# Fitting a helical minibinder to an HMA domain

How does a small protein hold on to a surface where an exposed aromatic ring lies among charged side chains and strand backbone? The ring offers nonpolar packing, while the polar groups need partners to replace any water they lose. This is the problem posed by our target, an HMA domain-containing protein from an unclassified Sulfurovum, shown here as what may be a single domain. Every structure and outcome below is a computational prediction, and none comes from an assay.

Target sequence: MIQKTVNKTAQGVDIHFTGSVDKTKIFTMVENCSHGKCDCMKEDTKRKIKEMHVEDLGDGEIKIVLTGDIEKQEINEAIQRSKVL

Starting binder, 69 residues: SAERIRRTFLRFLRMAESGDVSDELVEKAERAFREAEREAGDDPRLLRMIRSLRQLFRNEVREQRRRQQ

The binder's helices 1 and 3 face a target helix bearing K23, T24, F27 and E31, along with neighboring strands and loops. Each trial is compared with the parent sequence, meaning the best design up to that point.

## Helix 3 along the target's strand

What happens with R45H+N59T, both in helix 3? The pair is computed to be highly unfavorable, and no reliable pose emerges. Binder R45 only grazes target S34, but binder N59 hydrogen-bonds to both the side chain and backbone of target D56. A shorter, branched threonine may be unable to do the same.

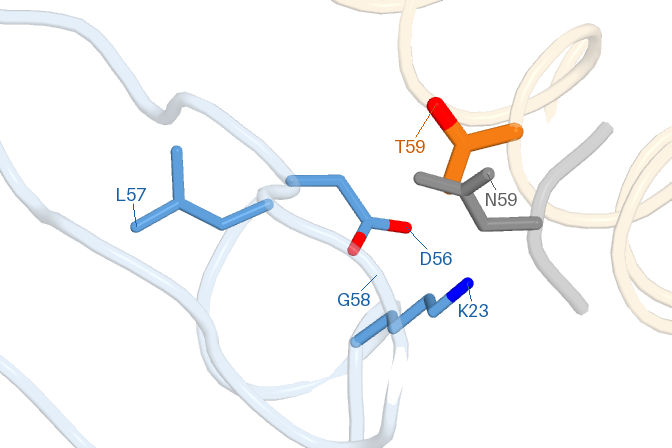
N59T near target K23, D56, L57 and G58, with the old side chain in gray, the new one in orange and target residues in blue. Here and below, any dashes link polar atoms that lie close in one sampled model; a bond that most other predictions lack is treated as absent in the text.

How does A29H+Q55R fare? It underperforms badly in silico, with no dependable placement. Binder A29, in helix 2, has no steady target contact, whereas binder Q55 rests against target E55 and D56 and hydrogen-bonds to the latter's backbone. Arginine looks suited to these acidic neighbors, so the contacts offer no clear explanation.

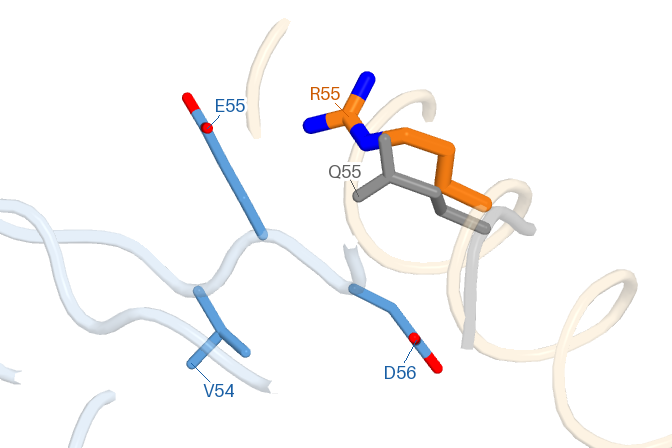
Q55R laid onto the earlier design's pose, beside target V54, E55 and D56.

And if we try R45Y+Q55R? This variant is predicted to bind far more weakly, again without a trustworthy pose. Binder position 45 trades a lightly engaged positive charge for an aromatic ring. Suspicion falls on Q55R, shared with the previous trial, but it has not been tested alone.

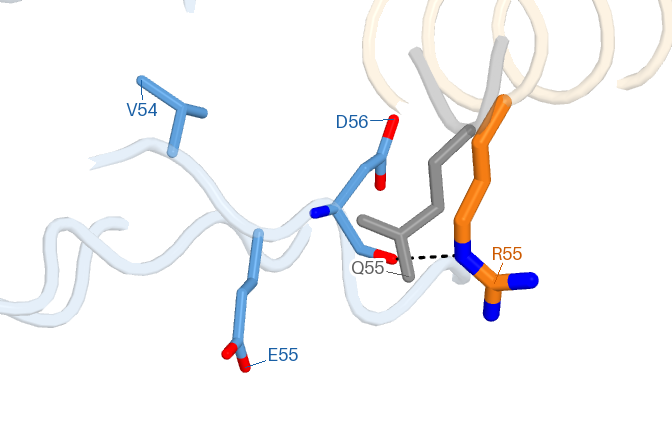
Q55R beside target V54, E55 and D56.

What about F9M+R45Y, in helices 1 and 3? It is predicted to bind more tightly and becomes the parent sequence. Yet neither M9 nor Y45 steadily contacts the target, and binder M49 loses its packing on target F27. The contacts do not explain the gain, and we cannot credit either substitution separately.

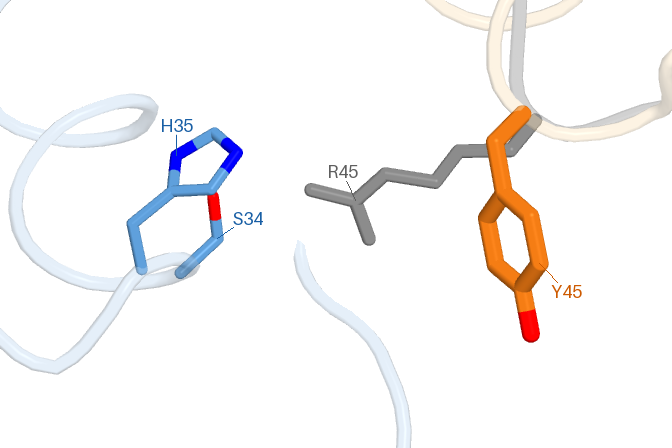
R45Y near target S34 and H35.

## Around the target's F27 and K23

What does R6L+L53I do? It is predicted to be very harmful, leaving the pose uncertain. In the parent sequence, R6 of helix 1 lies against target F27 and E31, and L53 of helix 3 also packs on F27. Leucine removes a positive charge beside E31, while isoleucine branches closer to the backbone and may fit the ring differently. Either could be responsible.

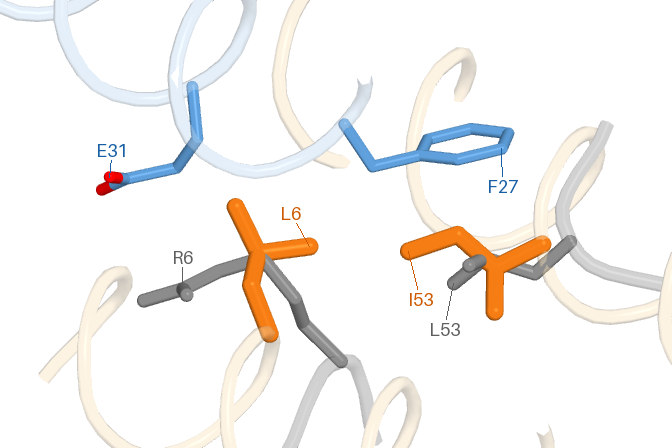
R6L and L53I with target F27 and E31.

How does the binder respond to E37L+E63R? The change is computed to be strongly unfavorable. Position 37, in helix 2, has no steady target contact either way. E63, late in helix 3, forms a salt bridge with target K23 and hydrogen-bonds to the backbone of target D59 and G60, despite the like charge of target D56 nearby. R63 keeps none of this, a loss that probably outweighs new packing between binder L13 and target T24.

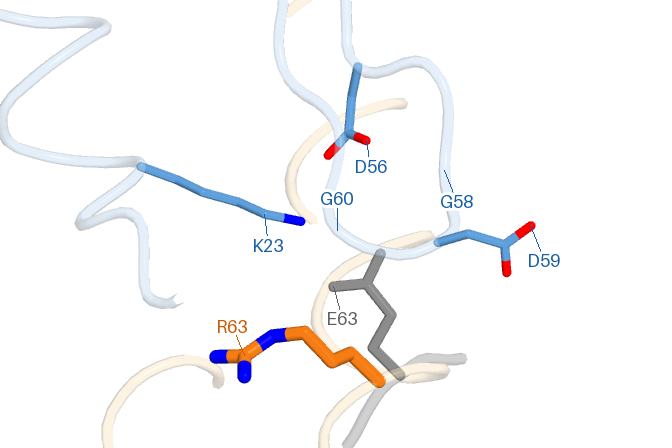
E63R with target K23, D56, G58, D59 and G60.

Where does L53D+R66H take us? It underperforms by a wide margin in silico, and its placement is unresolved. Aspartate puts a charge where binder L53 packs on target F27, likely at a cost in desolvation. Meanwhile, binder R66 has a salt bridge with target D59 that a shorter, mostly neutral histidine is unlikely to maintain.

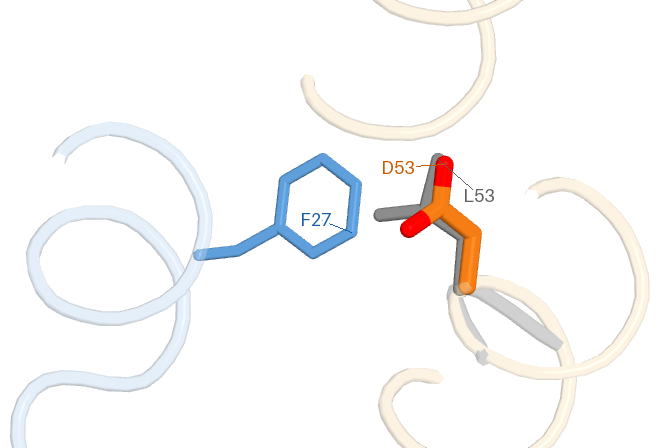
L53D laid onto the earlier design's pose, beside target F27.

What should we expect of L56M+E63K? It is predicted to bind much more weakly. Like the leucine it replaces, binder M56 packs on target K23, F27, V54 and D56, and it adds a backbone hydrogen bond with K23. Binder M49 also regains its contact with F27. But K63 has no steady partner, so losing the glutamate's interactions is the likelier cause.

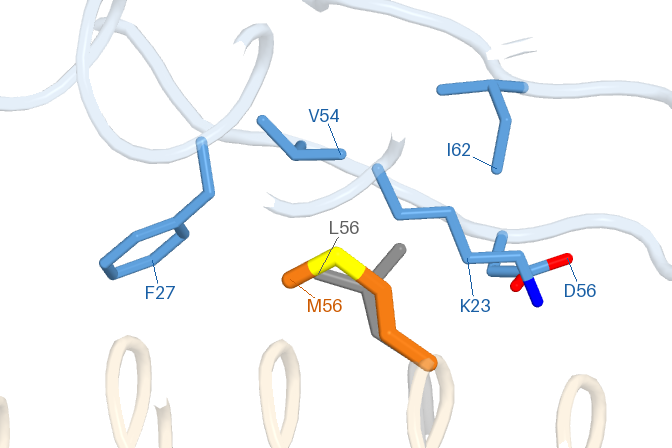
L56M among target K23, F27, V54, D56 and I62.

How about L53F+Q55M, midway along helix 3? The pair is predicted to be severely harmful and yields no convincing pose. Phenylalanine may be too bulky for the space binder L53 occupies against target F27. Methionine, for its part, lacks the amide with which binder Q55 can hydrogen-bond to the backbone of target D56.

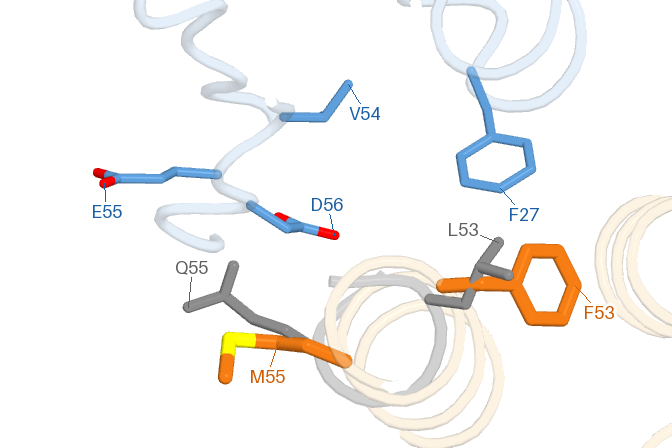
Q55M and L53F with target F27, V54, E55 and D56.

What follows from E17A+N59W? This is computed to be very unfavorable, with no settled binding mode. Although close to the target's acidic D22, E17 of helix 1 hydrogen-bonds to the backbone of target K23 and T24 and to the T24 hydroxyl. Alanine's side chain cannot do that, and tryptophan may crowd the spot where binder N59 meets target D56.

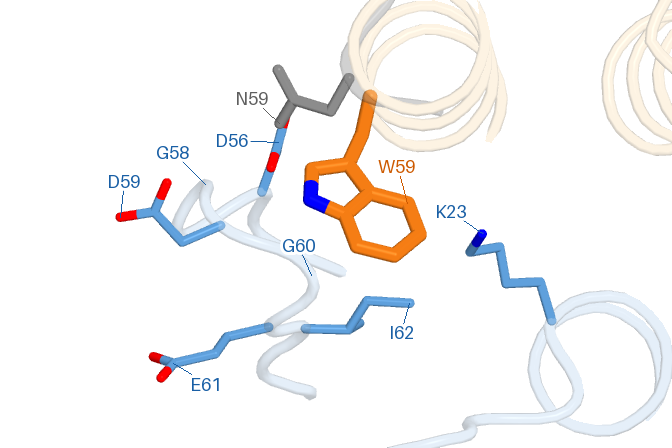
N59W near target K23, D56 and the stretch from G58 to I62.

Now Q55K+E60D: what is the result? It underperforms heavily in silico, and the pose cannot be trusted. Binder E60, in helix 3, packs against target K23 and forms a salt bridge with it. Aspartate keeps the charge but may fall short. Lysine also replaces the binder's Q55 amide at the backbone of target D56, so the cause remains ambiguous.

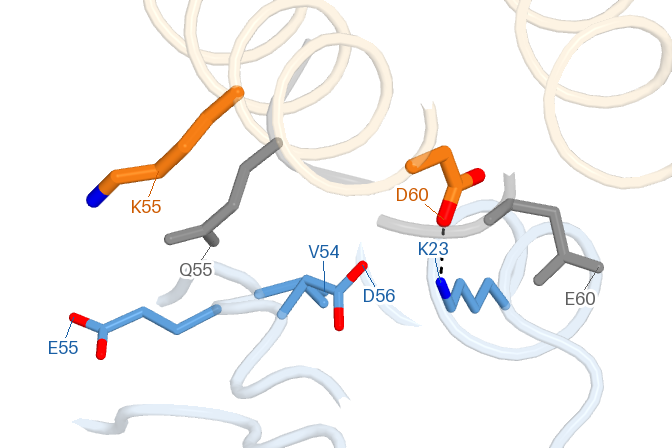
E60D and Q55K with target K23, V54, E55 and D56.

## The center and rim of the interface

What comes of S52T+Q55R, both in helix 3? The variant outperforms the parent sequence in silico, and both substitutions are carried forward. Binder S52 hydrogen-bonds to the backbone of target V54, whereas T52 packs on V54 and F27, plausibly through its added methyl group. R55 keeps the hydrogen bond to the backbone of target D56 but not the glutamine's packing. Binder L56 also loses touch with target V54, and binder N59 with the backbone of target D56. Since Q55R fared poorly earlier, its effect may depend on the surrounding sequence.

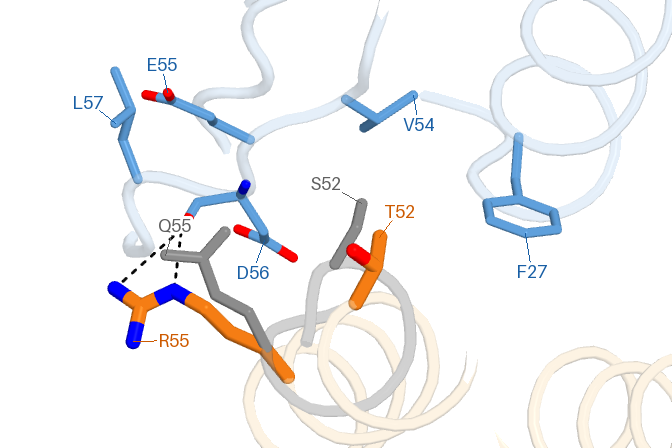
Q55R and S52T with target F27, V54, E55, D56 and L57.

What is the effect of R48Q+E63F? It is predicted to bind more weakly. Binder R48, in helix 3, forms a salt bridge with target E51 and packs on target H53, but glutamine merely brushes them. F63 loses the glutamate's hold on target K23, D59 and G60. Binder L56 gains a backbone hydrogen bond with K23, apparently too little to compensate.

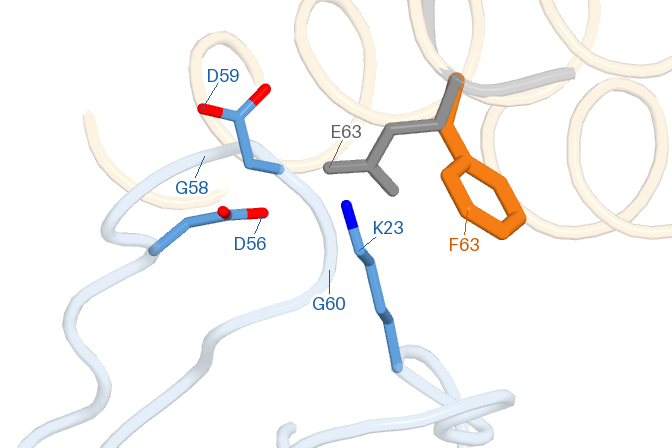
E63F with target K23, D56, G58, D59 and G60.

How does R6K+R62Y compare? It is predicted to be harmless but no real gain, so the parent sequence stays. Binder K6 reproduces the arginine's packing on target F27 and its salt bridge with target E31, suggesting that either long, positive side chain serves. Binder position 62 only skims the target's loop, at G58 before and D59 after.

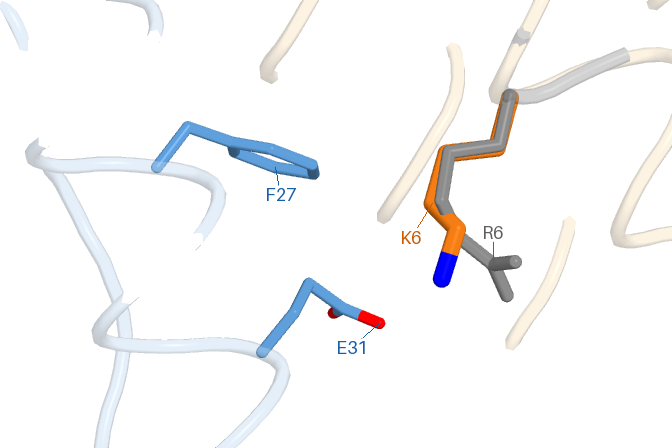
R6K with target F27 and E31.

What if we make T52S+E60D? The combination is computed to be strongly unfavorable, with no credible pose. Serine removes the methyl group from binder T52, which packs on target F27 and V54, while aspartate shortens the binder's reach toward target K23. Both trials containing E60D fare badly, though neither isolates it.

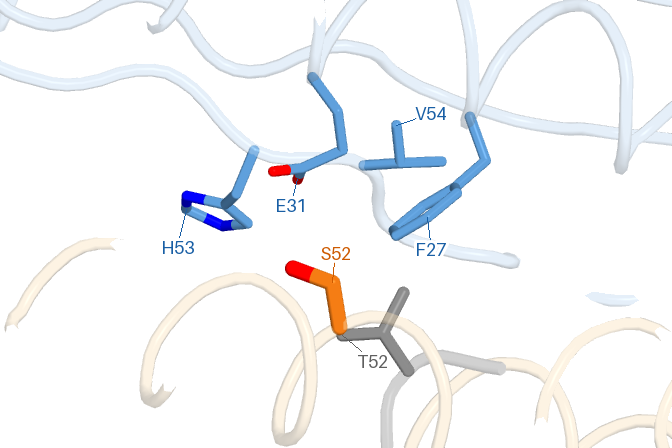
T52S with target F27, E31, H53 and V54.

And what of T52S+E63S? It is predicted to bind far more weakly. Binder S52 recovers its hydrogen bond to the backbone of target V54 but gives up the threonine's packing, and S63 makes no steady target contact. Arginine, lysine, phenylalanine and serine all disengage at binder position 63, which suggests that it needs glutamate's charge and reach.

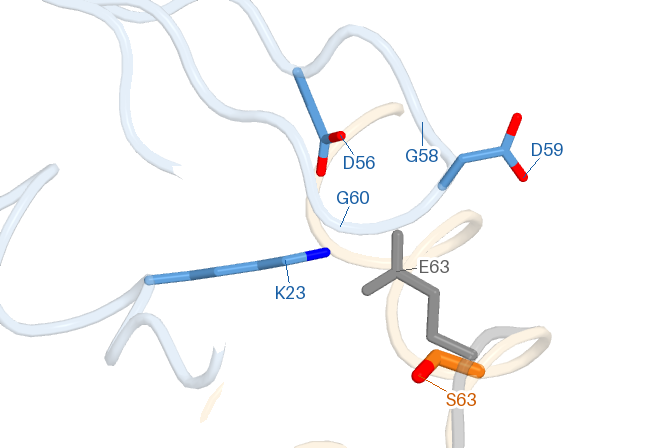
E63S with target K23, D56, G58, D59 and G60.

## What the target asks of a binder

The best design overall carries F9M+R45Y+S52T+Q55R and is predicted to bind far more tightly than the starting binder, with a confidently modelled interface.

Final binder: SAERIRRTMLRFLRMAESGDVSDELVEKAERAFREAEREAGDDPYLLRMIRTLRRLFRNEVREQRRRQQ

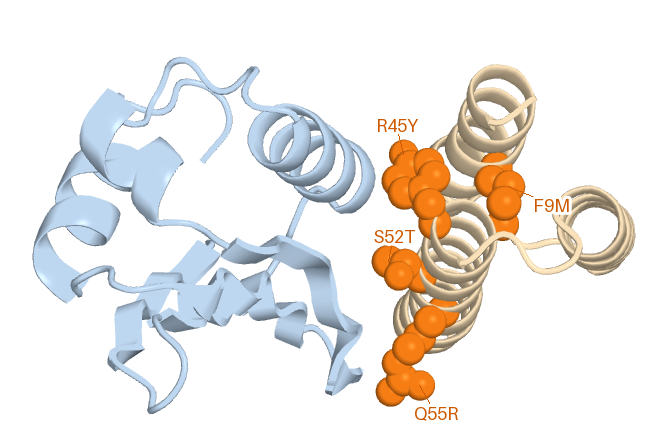
The final complex, with the target in pale blue, the binder in pale orange and side chains that differ from the start as orange spheres.

The predictions favor close packing around target F27, supplied by binder L10, T52, L53 and L56, with binder L13 and R14 covering target T24. Arginine or lysine at binder position 6 touches F27 while pairing with target E31. In the final model, binder Y45 also hydrogen-bonds to E31 and packs on target H35, contacts not seen when it was introduced.

Around that center, the predictions favor well-matched polar partners. Binder E60 and E63 pair with target K23, binder R48 with target E51, and binder R66 with target D59. Binder E17 hydrogen-bonds at target K23 and T24, and binder R55 and N59 at target D56.

They disfavor variants that shorten E60, replace E17, N59 or E63, or alter the shape or polarity of L53. A like charge nearby is not reason enough to remove a glutamate that has good partners. Because every trial changes two residues at once, these preferences for individual positions remain inferences.